# A two-helix minibinder against an AbiEii toxin

The starting design was a 65-residue minibinder with two helices joined by a short loop. It had no reliably modelled position on its target, the nucleotidyl transferase AbiEii toxin of a type IV toxin–antitoxin system from Micromonosporaceae.

Target sequence: MEYHARVARVALAAASDYGFALAGGQALIAHGVVSRPTSDIDLFTDRDDGVRDAAETVAAALARAGFDVTEVAETAELFDGFDHSMAEFEIHDADSADSAVRLQLVRFDRDRPPVLLEIGPVLHLDDLIGMKVAALAARAEPRDFIDVAAALDRYGRDRLVALGMRADPALTPSELADAVRRLDRMPDEVFHLYGLGTTENAGEIAAVRRAFEDWPRH

Starting binder: MREEKREKIIKILKQEMKHIRKIRDKLPSDPGAIVEIVKILDFLSTRAWFIYRQIRKRWRKEEKE

The predicted pose of the binder on its target:
């Protein structure tokens, strides 16, 4: 059993009564959309008080499962109640101090109810992909292009963009165009870190680039 | 005025995310060090993105009141 999956199962089981579902890259893996490595575990709830209600329960459950758990309590207080929007934990296997995992409990709105998969409640793929398109536009990272490209066969470009704009109403077409131009400038080497472009995966980087060929650059 | 300050904060956070990806593009060729640096940069970028979304949600809620 993979270390990340074990942490995710314990945390998700403890947090599910507070409306949490697995999100982020681990959720895309759980849906079978991607297989790239990912190191963080993200749990989202749409309940306004869910983060603080779940935080102690999650930490206690992980400790009972044998993990060393520390809440990352530092807050650059941007507004009152930020600790109700987000909680962060560093998690170490007691037997391997080098195996740190970050766990994040975050409050986000969602359009669809979570689906129950083998690992537990997982954010609906529509919500996951909308969040990924919004993240791609804002930060334009190799993992975002990998993930959105993997969803393109299921959704098509116009629906992907619409989901992104629903997930982040501040998103503009100009930001998406800027992000796609950044893909054009990314060296292939940044994708190697996600398992693309090895001998066994020689065409995968080209496939990611082809997925965005017809997206506007202006 | 309140809306102007919110837009400025959002712009700053977006610029920090852009800065993070420029650093990633220039990382050294040592594969072990690169993997660990990329994990740190991915976490900081994820955190910045989540913070940005919480600020945007809060301001959208205040506009409806």
């Amino acid at each position: 059993m993979e270390y990340h999956a074990r942490v995710a199962r314990v945390a998700l089981a403890a947090a599910s009564d507070y409306g949490f579902a697995l999100a982020g890259g681990q959720a895309l893996i759980a849906h079978g959309v991607v297989s790239r490595p990912t190191s963080d575990i993200d749990l989202f709830t749409d309940r306004d008080d869910g983060v603080r209600d779940a935080a102690e329960t999650v930490a206690a459950a992980l400790a009972r499962a044998g993990f060393d758990v520390t809440e990352v309590a530092e807050t650059a207080e941007l507004f009152d109640g930020f600790d109700h929007s987000m909680a962060e934990f560093e998690i170490h296997d007691a037997d391997s101090a080098d195996s740190a995992v970050r766990l994040q409990l975050v409050r986000f709105d969602r359009d669809r109810p979570p689906v129950l998969l083998e690992i537990g409640p997982v954010l609906h793929l529509d919500d996951l992909i909308g969040m990924k398109v919004a993240a791609l536009a804002a930060r334009a990272e190799p993992r975002d292009f990998i993930d959105v490209a993997a969803a393109l066969d299921r959704y098509g470009r116009d629906r992907l963009v619409a989901l992104g704009m629903r997930a982040d109403p501040a998103l503009t077409p100009s930001e998406l165009a800027d992000a796609v131009r950044r893909l054009d400038r990314m060296p292939d080497e940044v994708f190697h870190l996600y398992g693309l472009g090895t001998t066994e995966n020689a065409g995968e980087i080209a496939a990611v680039r082809r997925a965005f060929e017809d997206w506007p650059r202006h | 005025m309140r809306e102007e300050k919110r837009e400025k904060i959002i712009k700053i956070l977006k610029q920090e995310m852009k800065h993070i990806r420029k650093i990633r593009d220039k990382l050294p060729s040592d594969p072990g060090a690169i993997v660990e640096i990329v994990k740190i940069l991915d976490f900081l970028s994820t955190r910045a993105w989540f913070i940005y979304r919480q600020i945007r949600k809060r301001w959208r809620k205040e506009e409806k009141e």

All structures and changes in binding described here were computed, and none was checked by experiment. Each design was made from the current lead, the best sequence up to that point, and compared with it.

## D25E

The swap D25E, in the first helix, was predicted to be neutral. Asp25 had belonged to a binder with no settled position, and Glu25 only grazed the target's Met186, Pro187 and Val190. Lengthening the acid by one carbon apparently offered little grip on these nonpolar residues, and the starting design remained the lead.

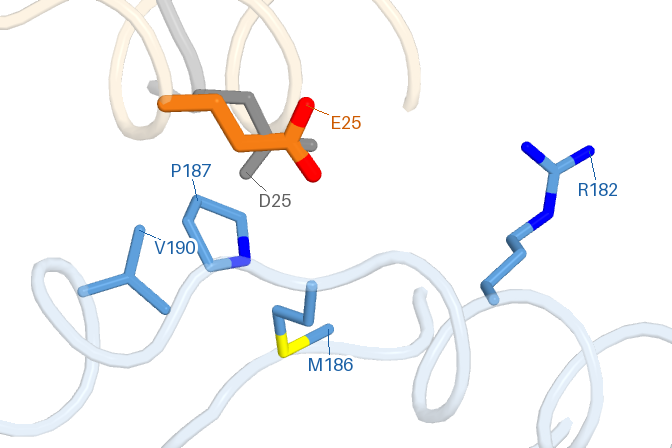
D25E near the target's Met186, Pro187 and Val190, with the old side chain in gray, the new one in orange and target residues in blue. In every panel, a dashed line is a polar contact in that particular model; the text follows the consensus of the predictions, so the two can differ.

## W49T and I51T

Making W49T and I51T together in the second helix left predicted binding about the same. Two hydrophobic side chains became small, polar threonines, but the model could place the binder neither before nor after. A tie between two unplaced designs said little about either position, and the swaps were dropped.

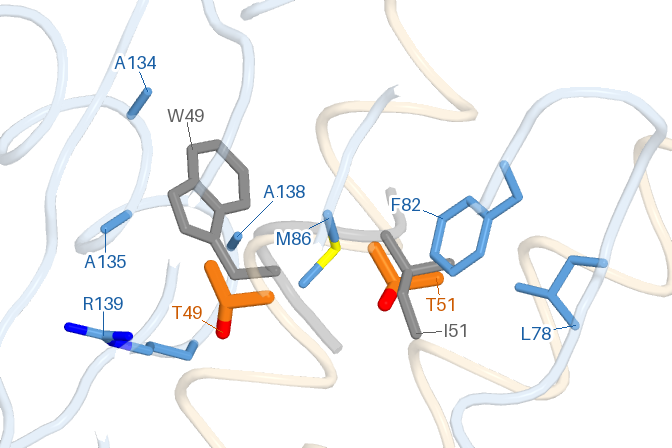
W49T and I51T with target residues including Leu78, Phe82, Ala134 and Ala135.

## I34P

With I34P in the connecting loop, the design came out ahead in the prediction. The binder now had a defined position, although Pro34 itself only brushed the target's Leu193. So faint a contact hardly explained the gain. Proline restricts the backbone and may have steadied the turn between the helices. This design became the current lead.

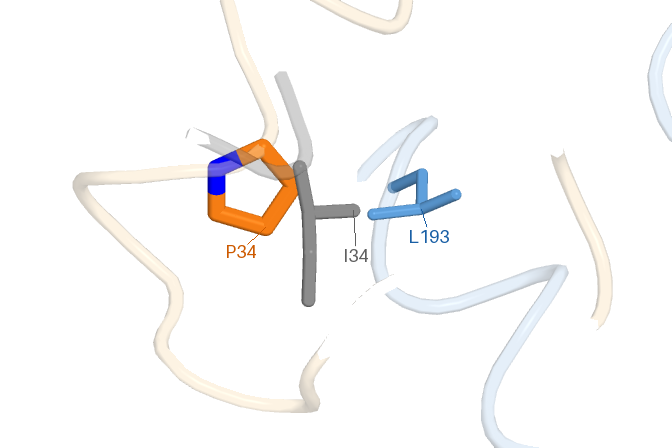
I34P beside the target's Leu193.

## R24A

R24A, in the first helix, was predicted to be deleterious. Arg24 had packed against the target's Glu141 and Pro142, forming a salt bridge with Glu141 and a hydrogen bond to the target's Tyr194. Alanine has neither the reach nor the charge for this, and the binder lost its defined position. The arginine, which appeared to be an anchor, was retained.

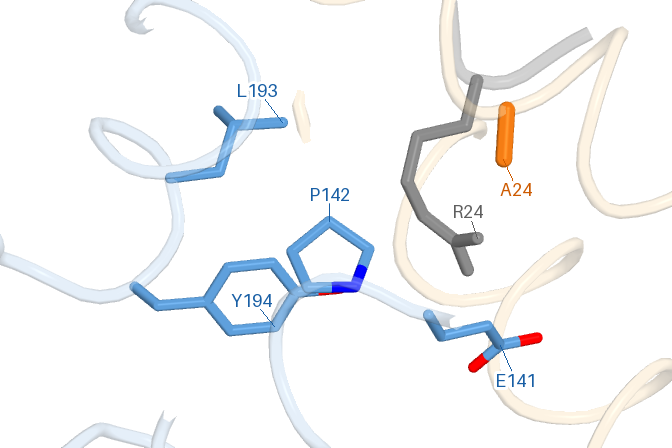
R24A with the target's Glu141, Pro142, Leu193 and Tyr194.

## R47Y

Predicted binding was weaker after R47Y in the second helix. Arg47 had lain against Glu88 on a target strand and made a salt bridge with it. With tyrosine, the model no longer placed the binder reliably. A neutral ring probably could not replace a flexible positive partner for that acid, so Arg47 stayed.

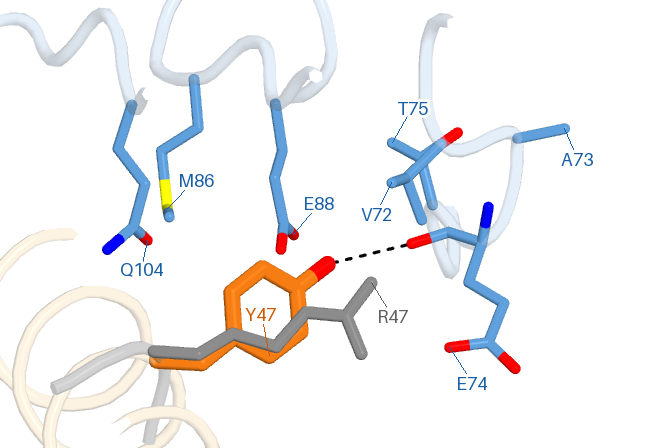
R47Y among target residues including Met86, Glu88 and Gln104.

## P28A

P28A, at the end of the first helix, made the design more likely to bind, by the model. Pro28 had made no consistent target contact, whereas Ala28 packed against Glu189, Val190 and Leu193 on a target helix. The binder's Asp25 also gained contact with the target's Val190, and its distant Arg60 with the target's Pro169.

Alanine restores the backbone hydrogen-bond donor that proline lacks, which may have let the helix end settle against the target. The swap joined I34P in the current lead.

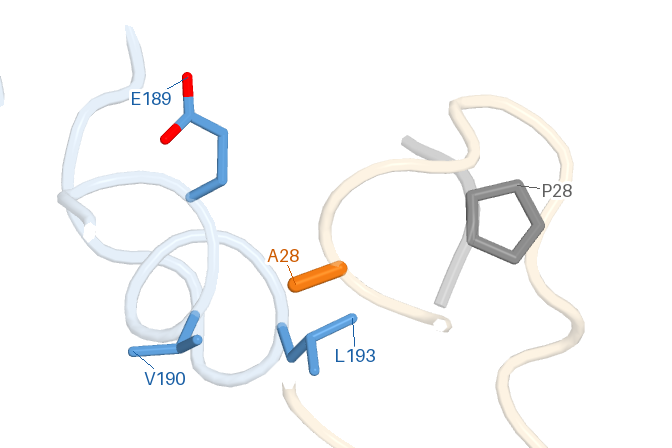
P28A near the target's Glu189, Val190 and Leu193, with the old binder laid onto the new pose.

## A28G

The design carrying A28G came out behind in the prediction. Gly28 barely reached the target's Glu189, Val190 and Leu193, where alanine had packed. The binder's Arg24 also lost its packing on the target's Leu193, and the binder's Asp42 its packing on the target's Tyr194. Removing the methyl group and loosening the backbone probably unsettled this whole corner. Ala28 was kept.

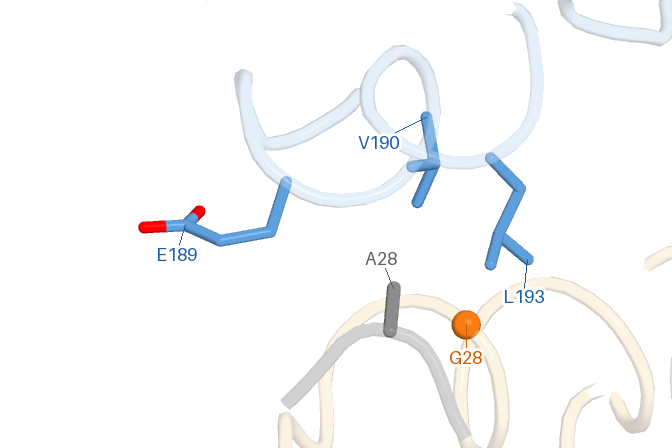
A28G facing the target's Glu189, Val190 and Leu193.

## W49F and Q54E

Together, the second-helix swaps W49F and Q54E were predicted to be beneficial. Trp49 had rested on the target's Met131, Ala134 and Ala135. Phe49 kept these contacts and added the target's Ala138, suggesting that the smaller ring suited this nonpolar patch. Glu54 packed on the target's Phe82 and Ser85 as Gln54 had, but hydrogen-bonded to Ser85 instead of the backbone of the target's Arg107.

Elsewhere, the binder's Met1 reached the target's Phe79, its Tyr52 met the target's Ala138, and its Arg56 formed a salt bridge with the target's Glu175. Neither swap could be credited alone, and both were carried forward.

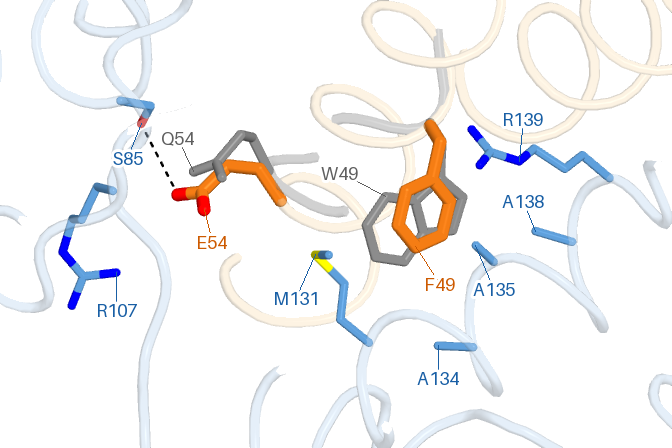
W49F and Q54E with target residues including Ser85, Arg107, Met131 and Ala138.

## R21N

R21N, in the first helix, gave stronger predicted binding. Both side chains hydrogen-bonded to the backbone of the target's Arg139 and packed on its Arg182, but Arg21 had put a positive charge next to Arg182. Neutral asparagine kept the contacts and plausibly relieved that repulsion.

The binder's Arg24 gained packing on the target's Val190, though it traded one like-charged target neighbour, Arg143, for another, Arg182. The binder's Asp25 met the target's Pro187, while its Met1 left the target's Phe79. This design became the current lead.

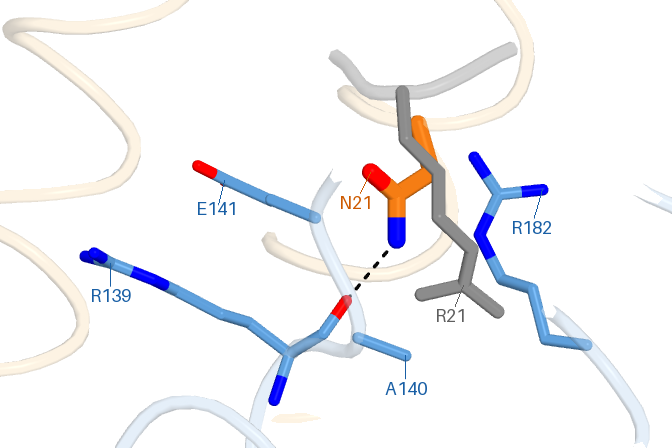
R21N beside the target's Arg139 and Arg182.

## F43Q and F49A

Combining F43Q and F49A in the second helix made predicted binding far weaker. Phe43 had packed on the target's Glu88 and Arg102, and Phe49 had covered its methionine and alanine patch. Without the two rings, the binder had no dependable position. Lost packing surface was the likely cause, though the damage could not be divided between the swaps. Both were rejected.

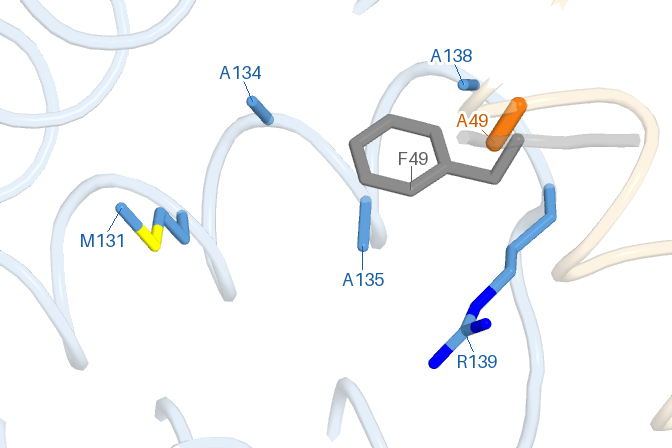
F49A over the target's Met131, Ala134, Ala135 and Ala138.

## K39H and K57R

The pair K39H and K57R, both in the second helix, came out level in the prediction. His39 packed on the target's Ser39, which Lys39 had only skimmed. Lys57 had brushed the target's Asp109, whereas Arg57 lay against the target's Arg107, bringing like charges together. The binder's Arg58 also gained packing on the target's Phe79 and a hydrogen bond to the backbone of its Asp80. Repulsion may have offset the added contacts, and the current lead stood.

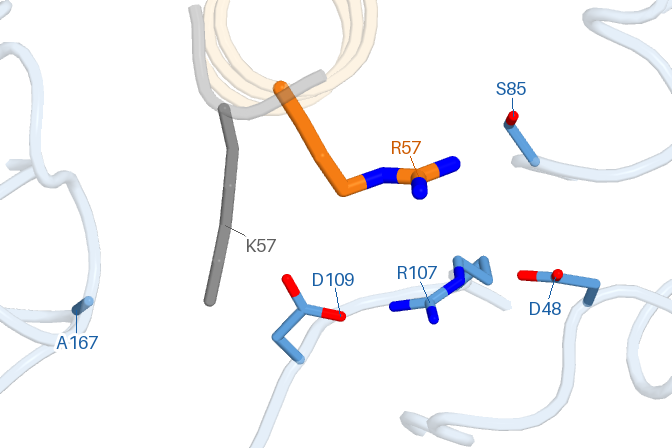
K57R near the target's Arg107 and Asp109.

## M17F

Predicted binding was essentially unchanged by M17F in the first helix. Methionine and phenylalanine both packed on the target's Ala138 and Arg139. The ring found no new partner, so this site seemed to accept either hydrophobic shape. Met17 was retained.

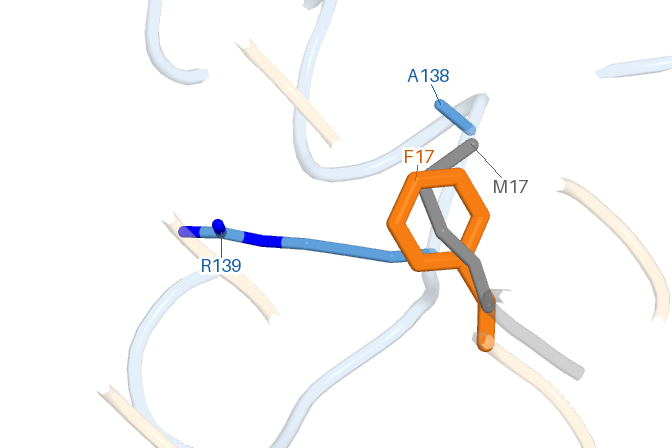
M17F against the target's Ala138 and Arg139.

## I55A

I55A, in the second helix, left the design about as likely to bind, by the model. Ile55 had no lasting target contact. Ala55 packed on the target's Phe79, as now did the binder's Glu54 and Arg58, while its Arg47 gained packing on the target's Glu88. The smaller side chain may have let Phe79 approach, but the new contacts brought no predicted advantage and the swap was not kept.

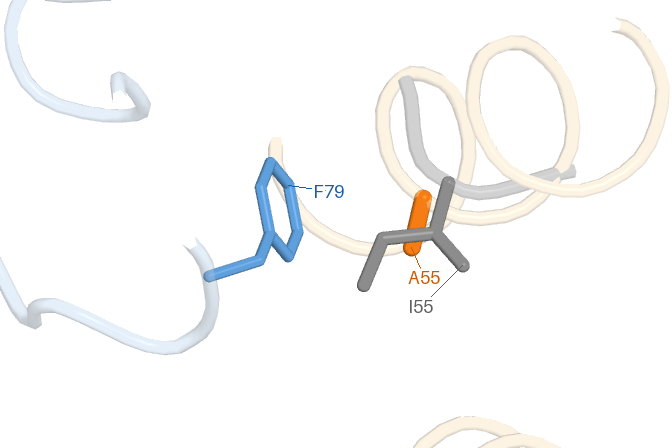
I55A beside the target's Phe79.

## A28F and R53F

With A28F in the first helix and R53F in the second, the design fell behind in the prediction. Phe28 kept alanine's contacts with the target's Glu189 and Val190, but exchanged its Leu193 for Pro187. Arg53 had packed on the target's Phe108 and hydrogen-bonded to the backbone of its Ala167. Phe53 touched both, and the target's Asp168 too, but could not make that bond. Either the shifted packing or the missing bond could have been responsible, and neither swap was adopted.

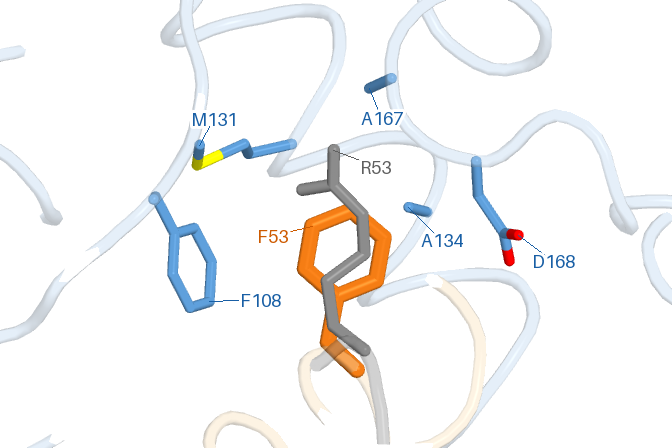
R53F with the target's Phe108, Ala167 and Asp168.

## R58L

The model rated R58L, late in the second helix, as neutral. Arg58 had no persistent partner, and Leu58 made only glancing contact with the target's Phe79. Far away, the salt bridge between the binder's Lys14 and the target's Glu175 disappeared. Position 58 seemed peripheral, and the lead was unchanged.

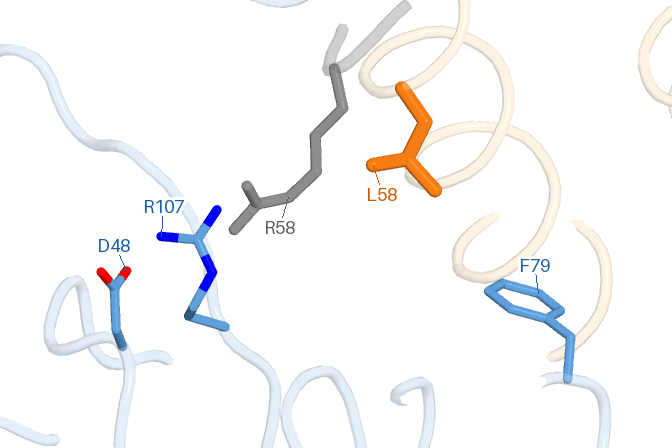
R58L near the target's Phe79.

## F49K

F49K was predicted to be strongly deleterious. Phe49 had covered the target's Met131, Ala134, Ala135 and Ala138, and with lysine the model could no longer place the binder. Those side chains offer nothing to compensate a buried charge, which probably made lysine a poor substitute for the ring. This single swap showed that changing position 49 was enough to undo the modelled complex, and Phe49 stayed.

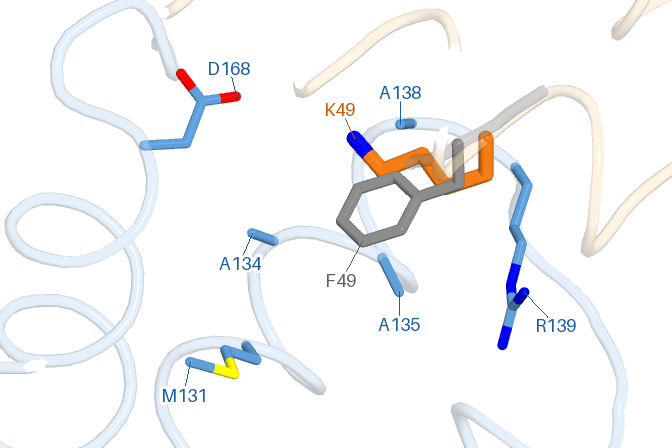
F49K at the target's Met131, Ala134, Ala135 and Ala138.

## K57R and R58L

Pairing K57R with R58L made no appreciable difference to predicted binding. Arg57 again exchanged lysine's faint contact with the target's Asp109 for packing against its like-charged Arg107. Leu58 packed on the target's Phe79, where Arg58 had no regular contact. The binder's Lys14 lost its salt bridge with the target's Glu175 but hydrogen-bonded to the backbone of the target's Ala138. Gains and losses may have balanced, and the pair was set aside.

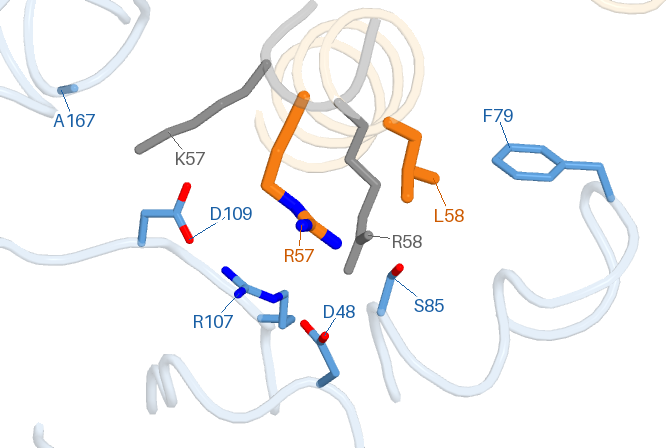
K57R and R58L with the target's Phe79, Arg107 and Asp109.

## The resulting design

The best design overall carried R21N, P28A, I34P, W49F and Q54E. By the model, it was far more likely to bind than the starting design, and it had a confidently predicted interface involving both helices.

Final binder: MREEKREKIIKILKQEMKHINKIRDKLASDPGAPVEIVKILDFLSTRAFFIYREIRKRWRKEEKE

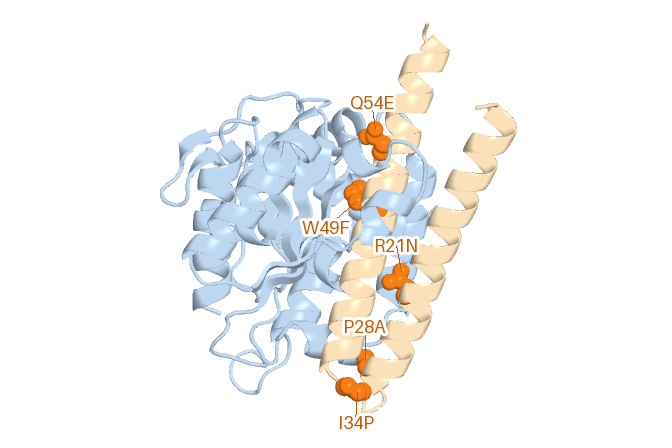
The whole final complex, with the target in pale blue, the binder in pale orange and side chains that differ from the start as orange spheres.

## What the target wants from a binder

The predictions favored a nonpolar aromatic ring at binder position 49, over the target's Met131 and neighbouring alanines. Along the same helix, Phe43 packed on the target's Glu88 and Arg102, Phe50 on strand residues including Phe44, Met86 and Val106, and Ile51 on the target's Leu78 and Phe82. These three were never changed singly.

Arginines at binder positions 24 and 47 were favored as partners for the target's Glu141 and Glu88. The binder's Lys14, Asp25 and Arg56 added salt bridges, and its Asp42, Ser45, Thr46 and Arg53 added hydrogen bonds. The model preferred a neutral hydrogen-bonding side chain at 21, beside the target's Arg182, alanine rather than proline or glycine at 28, and proline in the loop at 34.

The predictions argued against lysine at 49, removing the charges at 24 or 47, stripping the rings from 43 and 49 together, and pairing phenylalanines at 28 and 53. The swaps tried at 17, 39, 55, 57 and 58 brought no predicted gain, even when they added contacts.